User: The target is a bacterial acylphosphatase: MIKAMHFLITGLVQGVGFRYATREKAQQLGICGWVKNRADGRVELWAEGNAVALDQLTIWLQQGPPAARVDHVTIERADIKQYTEFQIKELT

The starting binder is this nanobody: QLQLVESGGGLVQAGGSMRLSCAASGTISIYWMGWHRQAPGKQRELVAKILIKATLYDDSVKGRFTISRDNTKNTVYLQMNSLKVEDTAVYYCAAKLLGDLDQEYWGQGTQVTVSS

In silico complex, binder last:
């Protein structure tokens, strides 16, 4: 069963390759959605996948790429939007 | 295999605070640790869960409740602030393996009663 989760990543997470690494991990896990930087310094992402894939993504997000320092991952359940790929979004 | 024991429940006035504790008999690092509650006549519902640095809260408690853990004591906490009468329920600690919940453990529950 496909679920949707919304994530906010707090820490030193911008300018460290986080969005690129997240897309690569999401593609490996078959997760669709998007990732973007926020103006407040957090990384925001939307992930759609099965429970196993979302758990594996969650474990990875708590560490991130080598240059990042992840302090906290805030997760909210979300309504599925049926994304068909995983994209990096620009600031809005 | 994993035993969970809740404590800290009781009677509290609306607007008050209460802290629940859940002591585990072993390491909790490989589980989603969480709190669920069951009000009279209702289904058991997730309140909050935590995995190392990741947290998820039900919308009804967001901003009022905080889940935390102490890995050295294998203990999970639920700090409940700004309590409402509708928070009255039996609160259960749960440990669920990652993924499809192939293995899960539950405590016996602790009653929380919020009076007006």
């Amino acid at each position: 069963m496909i679920k949707a989760m919304h994530f906010l990543i707090t820490g030193l997470v911008q300018g460290v390759g986080f969005r690129y690494a997240t897309r690569e991990k999401a593609q490996q896990l078959g997760i669709c959605g998007w990732v973007k930087n926020r103006a407040d310094g957090r990384v925001e992402l939307w992930a759609e996948g099965n429970a196993v894939a979302l758990d594996q993504l969650t474990i990875w997000l708590q560490q991130g790429p080598p240059a990042a320092r992840v302090d906290h991952v805030t997760i909210e359940r979300a309504d599925i939007k049926q994304y068909t790929e995983f994209q990096i979004k620009e600031l809005t | 295999q994993l035993q969970l024991v809740e404590s800290g429940g009781g009677l509290v006035q609306a607007g008050g605070s209460m802290r629940l504790s859940c002591a585990a008999s072993g390491t909790i690092s490989i589980y989603w640790m969480g709190w669920h509650r069951q009000a009279p006549g209702k289904q058991r519902e997730l309140v909050a869960k935590i995995l190392i640095k990741a947290t998820l809260y039900d919308d009804s408690v967001k901003g009022r409740f905080t889940i935390s853990r102490d890995n050295t004591k294998n203990t999970v906490y639920l700090q409940m602030n700004s309590l409402k009468v509708e928070d009255t329920a039996v609160y259960y600690c749960a440990a669920k393996l990652l993924g499809d919940l192939d293995q899960e453990y539950w405590g016996q529950g602790t009653q929380v009663t919020v009076s007006s």

Every structure and every effect on binding discussed here comes from computation, not experiment.

For the first round, does the binder replacement A54D favour or disfavour binding?

Expert: It is predicted to disfavour binding strongly. The binder's A54 rests against target Q62 and V73, and its backbone hydrogen-bonds to Q62. With aspartate, no reliable complex emerges. A larger, charged side chain probably cannot fit where the methyl group sits, so the starting sequence remains the working design.

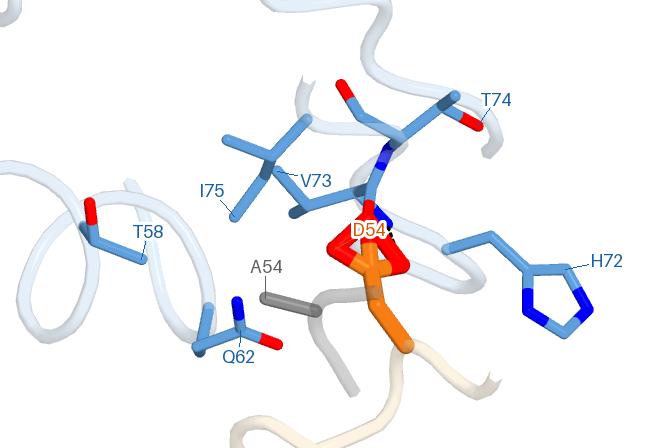
Binder A54D near target Q62 and V73, with the old side chain gray, the new one orange and target residues blue. Each close-up shows one of several predicted models, with close polar atoms joined by dashes; the text follows the consensus of the predictions, so the two can differ.

User: Is the W32N variant worth synthesizing if I want tighter binding?

Expert: No, it is expected to bind far worse. W32, in the binder's CDR1 loop, lies against target T58 and I75 and hydrogen-bonds to D55. Asparagine leaves the binding arrangement uncertain, plausibly because a small amide cannot cover the surface that the indole ring does. W32 stays.

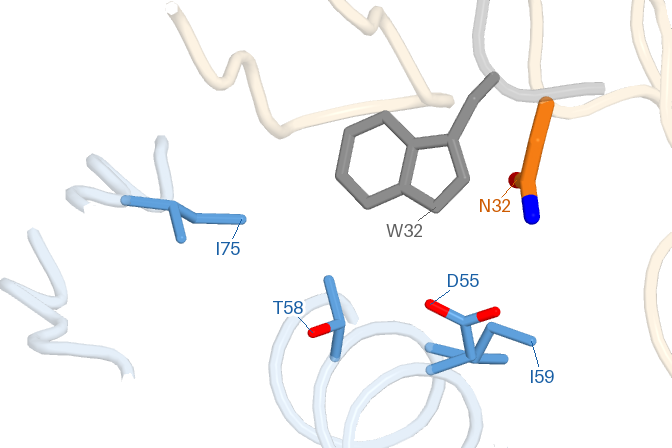
Binder W32N with target D55, T58, I59 and I75.

User: Imagine a version differing from the working design only by K96R. How would its affinity compare?

Expert: Its predicted affinity is higher. K96, in the binder's CDR3, has no lasting target contact, whereas arginine forms a salt bridge with D55 on a target helix. Its longer reach and broad guanidinium group probably make that pairing easier. Binder L51 and I52 also gain contacts with target Q62, and binder K53 with target V70. K96R joins the working design.

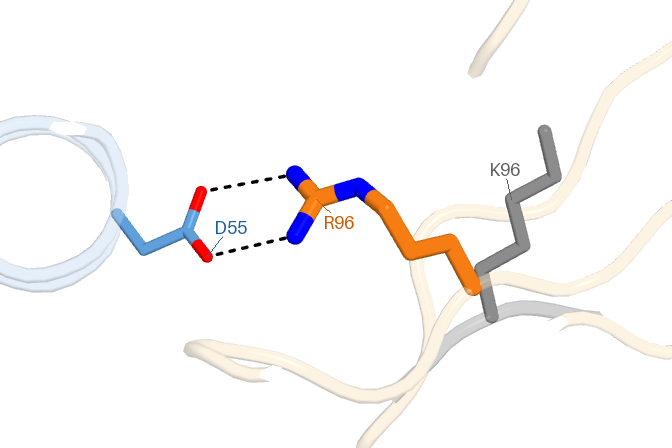
Binder K96R beside target D55.

User: Is binding preserved in the W32K variant?

Expert: No, predicted binding drops sharply. Lysine could in principle pair with target D55, but the variant has no dependable bound structure. A flexible chain seems a poor substitute for the ring's packing against target T58 and I75, so tryptophan is kept.

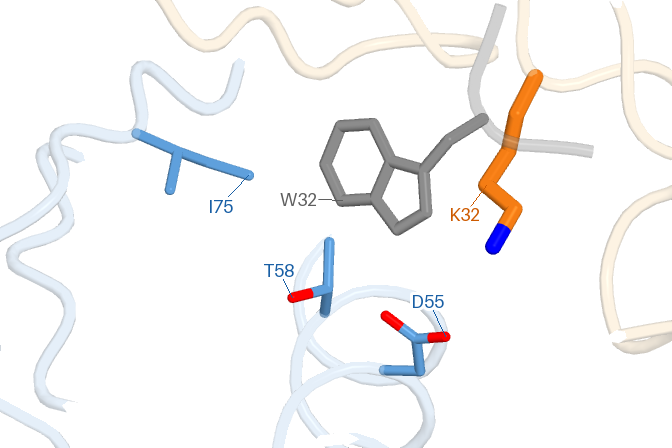
Binder W32K with target D55, T58 and I75.

User: Would L56T make the nanobody bind any differently from the working design?

Expert: Yes, much more weakly, by the prediction. L56, in the binder's CDR2, packs against I75 on a target strand. Threonine still touches I75 and even adds a hydrogen bond to its backbone. That bond apparently does not compensate for giving up leucine's larger hydrophobic surface. L56 stays.

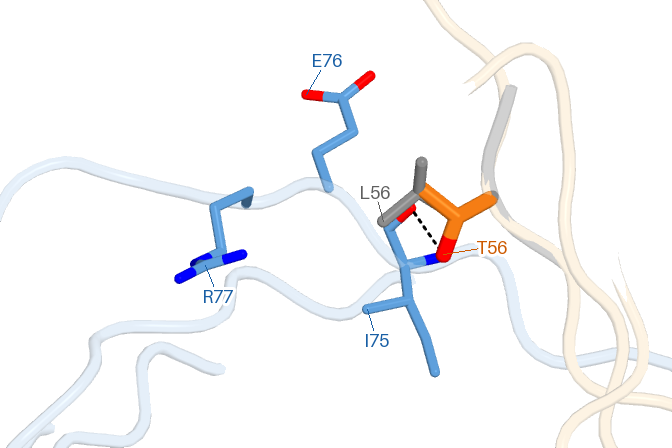
Binder L56T alongside target I75, E76 and R77.

User: Comment on whether W32R favours or disfavours binding.

Expert: It heavily disfavours modelled binding and is set aside. Tryptophan's contacts with target D55, T58 and I75 give way to a complex that cannot be placed with confidence. Since asparagine and lysine fare similarly, the site seems to need a broad aromatic face as well as any hydrogen-bond donor.

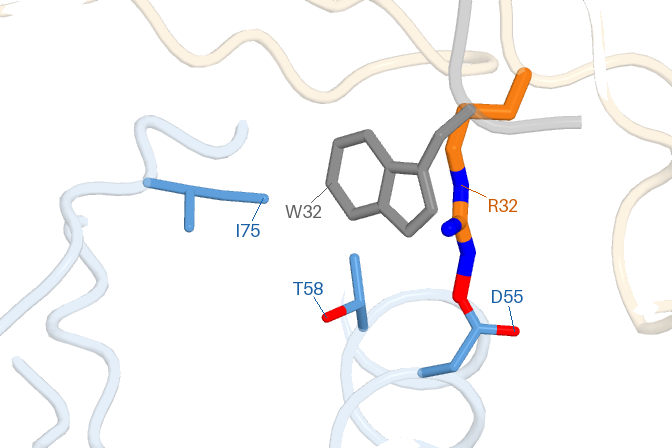
Binder W32R with target D55, T58 and I75.

User: Is L101D worth making for tighter binding?

Expert: Probably not, as predicted binding looks unchanged. The binder's L101 touches target A51. Aspartate keeps that contact and adds a salt bridge to target K3, whose benefit may be cancelled by the cost of drawing both charges away from water. The working design keeps leucine.

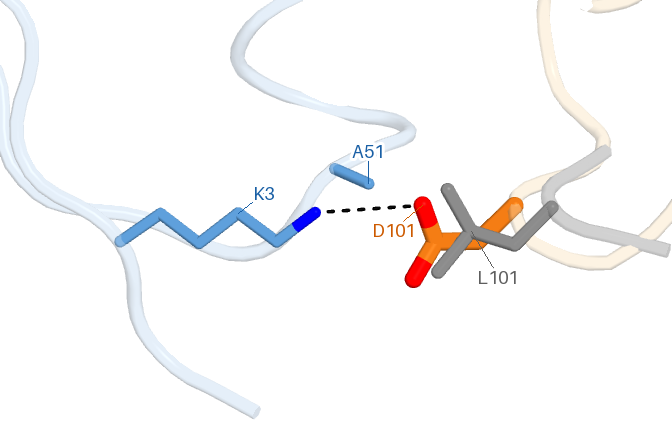
Binder L101D near target K3 and A51.

User: Suppose the only replacement this round is R96Y. How does affinity compare?

Expert: Computed affinity is far lower than the working design's. The salt bridge to target D55 disappears, and tyrosine finds no stable partner. Binder W32 also loses its packing against target I75, while the contacts around target Q62 rearrange. Losing the charge pair is the likeliest cause, and R96 stays.

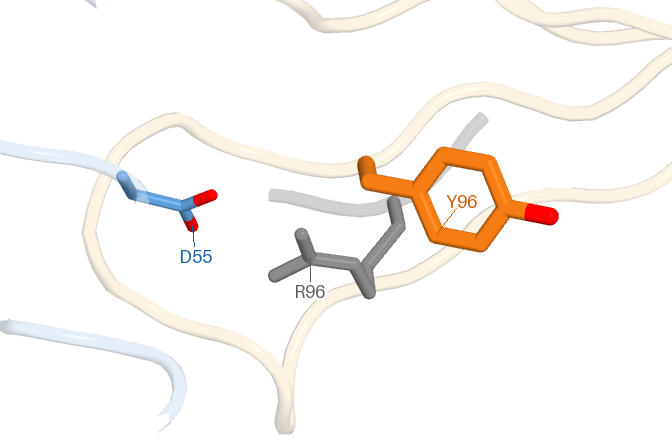
Binder R96Y beside target D55.

User: Does the L51V variant preserve binding?

Expert: Yes, predicted binding is essentially preserved. The binder's L51 hydrogen-bonds to target Q62 through its backbone, which valine does too. Valine also touches target I59, with no evident benefit, so the replacement is not carried forward.

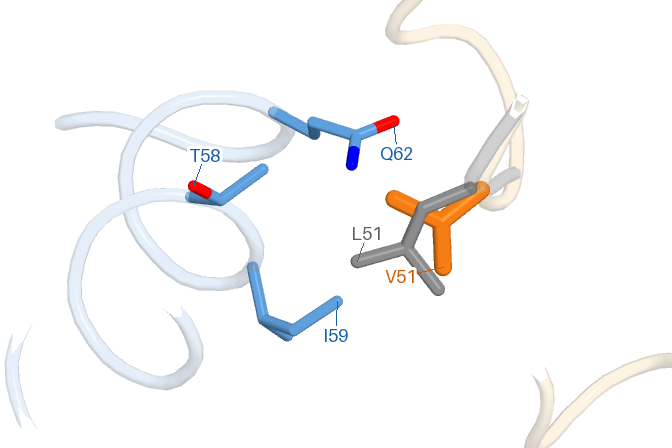
Binder L51V near target T58, I59 and Q62.

User: Would T55S change how the nanobody binds?

Expert: Yes, it is expected to bind more weakly. The binder's T55 pairs backbone to backbone with target V73 and I75, as neighbouring strands do, while its side chain both hydrogen-bonds to and rests against target H72. Serine keeps those bonds but loses the packing, which suggests that threonine's methyl group matters. Nearby contacts shift too, and binder K53 loses its bond to the backbone of target Q62. T55 is retained.

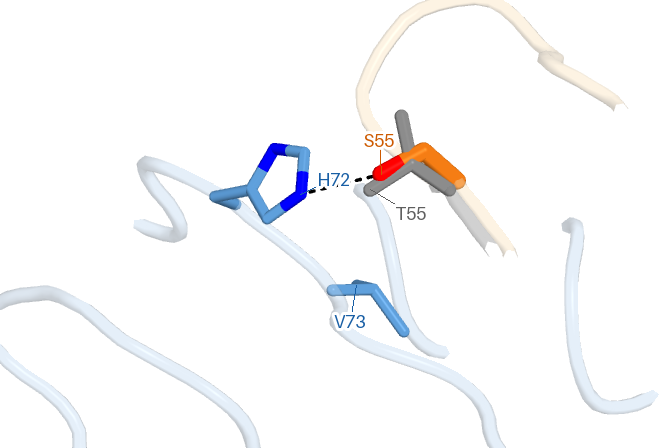
Binder T55S with target H72 and V73.

User: Does K53R favour or disfavour binding?

Expert: Neither, according to the prediction. The binder's K53 hydrogen-bonds through its backbone to target Q62, H72 and V73, and through its side chain to the backbones of Q62 and V70. Arginine, another long, positive donor, reproduces this network and gives up only the packing against V70. Lysine remains.

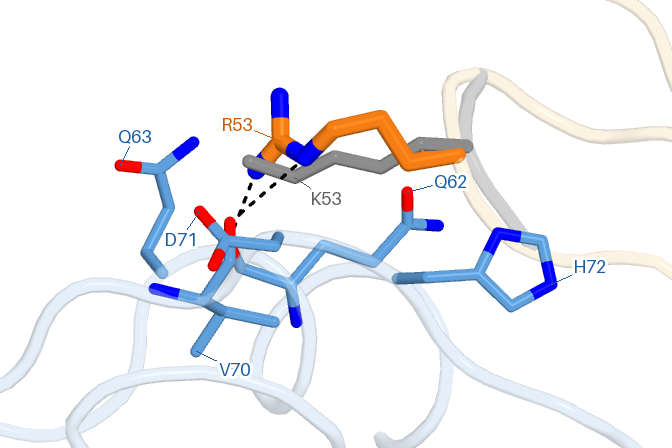
Binder K53R among target Q62, V70, D71 and H72.

User: Is R96S worth synthesizing to tighten binding?

Expert: No, it is predicted to bind worse. Serine is short and uncharged, and the salt bridge to target D55 is lost. Binder K53 also stops packing against target V70, amid other small shifts. Of the residues tried at binder position 96, only arginine holds D55, and it stays.

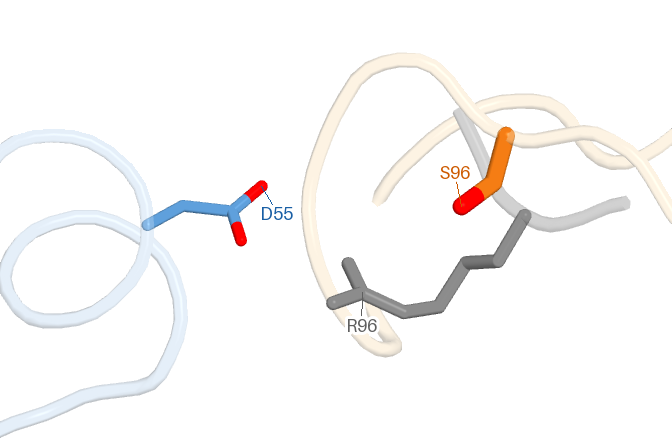
Binder R96S beside target D55.

User: Picture the working design with only G99Q changed. How would its affinity compare?

Expert: Modelled affinity is lower. G99, in the binder's CDR3, makes a backbone hydrogen bond to target D55. Glutamine trades it for packing against target Q56, and some CDR2 contacts with target Q62 and V70 vanish. Glycine may permit a loop shape that glutamine disturbs, so G99 is kept.

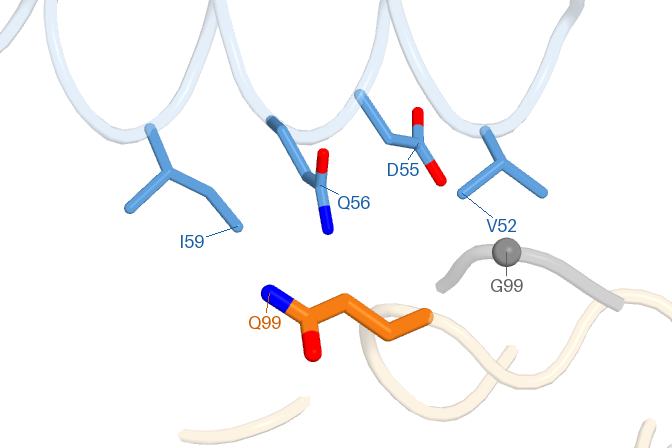
Binder G99Q near target V52, D55, Q56 and I59.

User: Is binding preserved with I52N?

Expert: Preserved and improved, in the prediction. The binder's I52 leans on target Q62, whereas asparagine only grazes it. Binder K53 also loses its packing against target V70, and binder A54 its backbone bond to target Q62. These contacts do not explain the gain. I52N joins K96R in the working design.

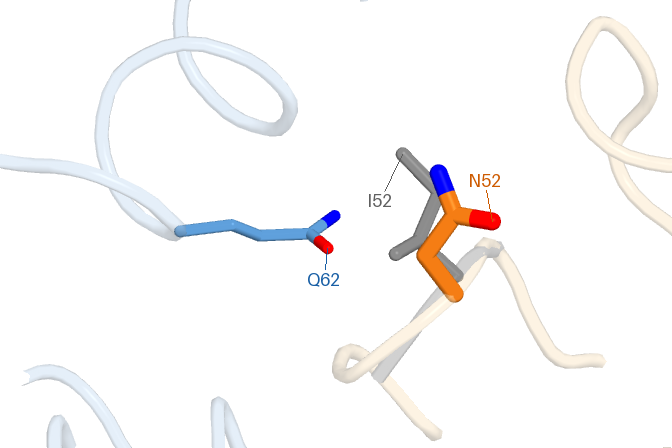
Binder I52N beside target Q62.

User: Would I30S leave binding any different from the working design's?

Expert: No, computed binding is essentially the same. Neither isoleucine nor serine at this binder CDR1 position keeps in contact with the target, which probably explains the indifference. I30 stays.

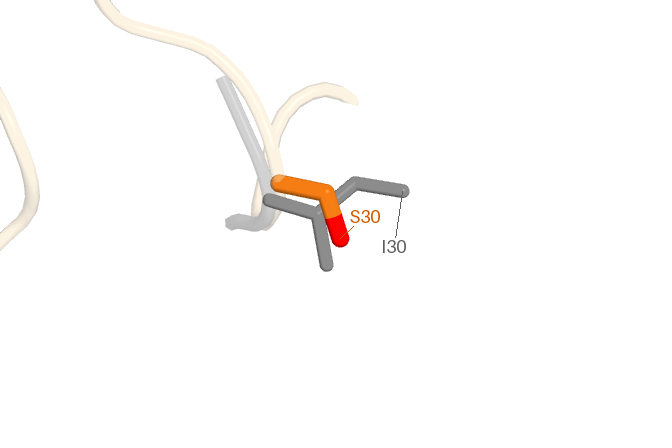
Binder I30S, with no target residue close enough to be drawn.

User: For this round, comment on whether L98P favours or disfavours binding.

Expert: It is predicted to favour binding. Leucine and proline at this binder CDR3 position both sit against target D55 and I59. Binder L101 moves from target A51 to V52, and binder W32 loses contact with target I75. Proline may steady the loop in its bound shape by restricting the backbone, though the contacts alone do not establish that. L98P is carried forward.

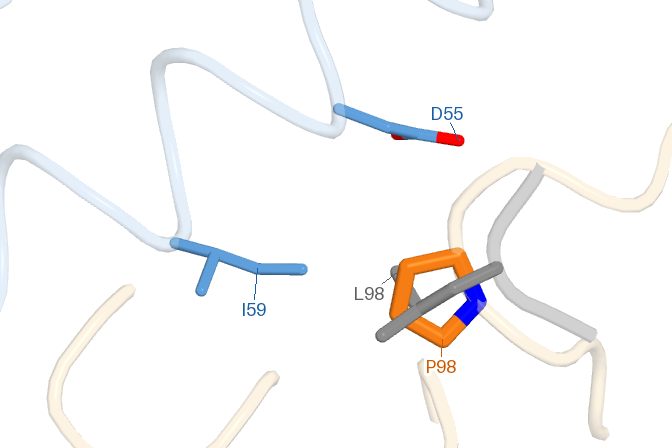
Binder L98P with target D55 and I59.

User: Is the L101Y variant worth synthesizing for tighter binding?

Expert: Probably not, since expected affinity is about the same. The binder's L101 now touches target V52. Tyrosine spreads over target A51, V52 and D55 and hydrogen-bonds to D55, yet the added contacts bring no clear gain. As with aspartate, the position appears tolerant, and leucine stays.

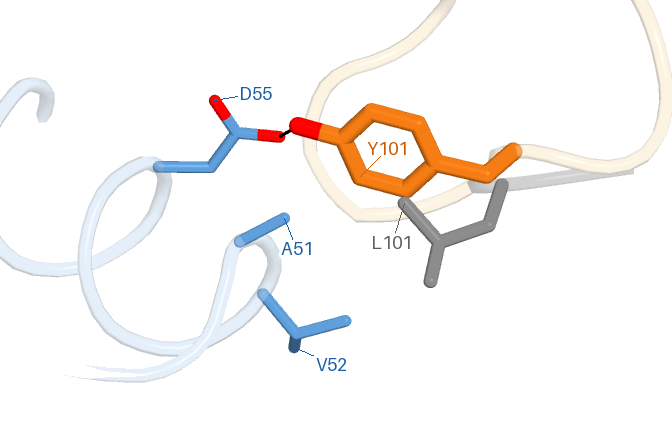
Binder L101Y near target A51, V52 and D55.

User: Which design comes out best overall?

Expert: The one carrying I52N, K96R and L98P, which has a confidently modelled interface and is predicted to bind far better than the start: QLQLVESGGGLVQAGGSMRLSCAASGTISIYWMGWHRQAPGKQRELVAKILNKATLYDDSVKGRFTISRDNTKNTVYLQMNSLKVEDTAVYYCAARLPGDLDQEYWGQGTQVTVSS

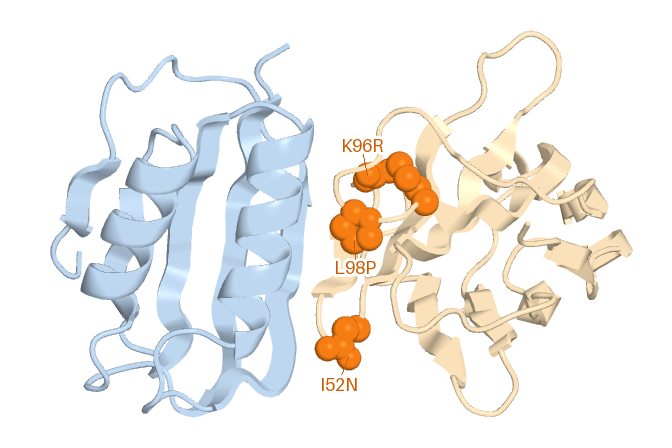
The whole final complex, with the target pale blue, the binder pale orange and the side chains that differ from the start as orange spheres.

User: What does this target want from a binder?

Expert: The predictions favour a binder that grips both a strand and the neighbouring helix. Along the strand, binder K53 and T55 pair their backbones with target V73 and I75. The preferred binder side chains are a long, positive one at 53, a small alanine at 54, threonine at 55 and a hydrophobic leucine at 56. Asparagine is favoured over isoleucine at 52, and in the final model it hydrogen-bonds to target Q62. Binder D58 and K62 add salt bridges to target R77 and E76, respectively, though no replacement tests them.

On the helix, target D55 is the hub, meeting the binder's W32 ring, R96 charge and G99 backbone, while binder P98 covers D55 and I59.

The predictions argue against a polar or charged substitute for binder W32, aspartate at 54, trimming T55 or L56, and giving up R96 or G99. Binder positions 30, 51 and 101 tolerate the replacements tried, and an extra hydrogen bond or salt bridge does not by itself promise better predicted binding.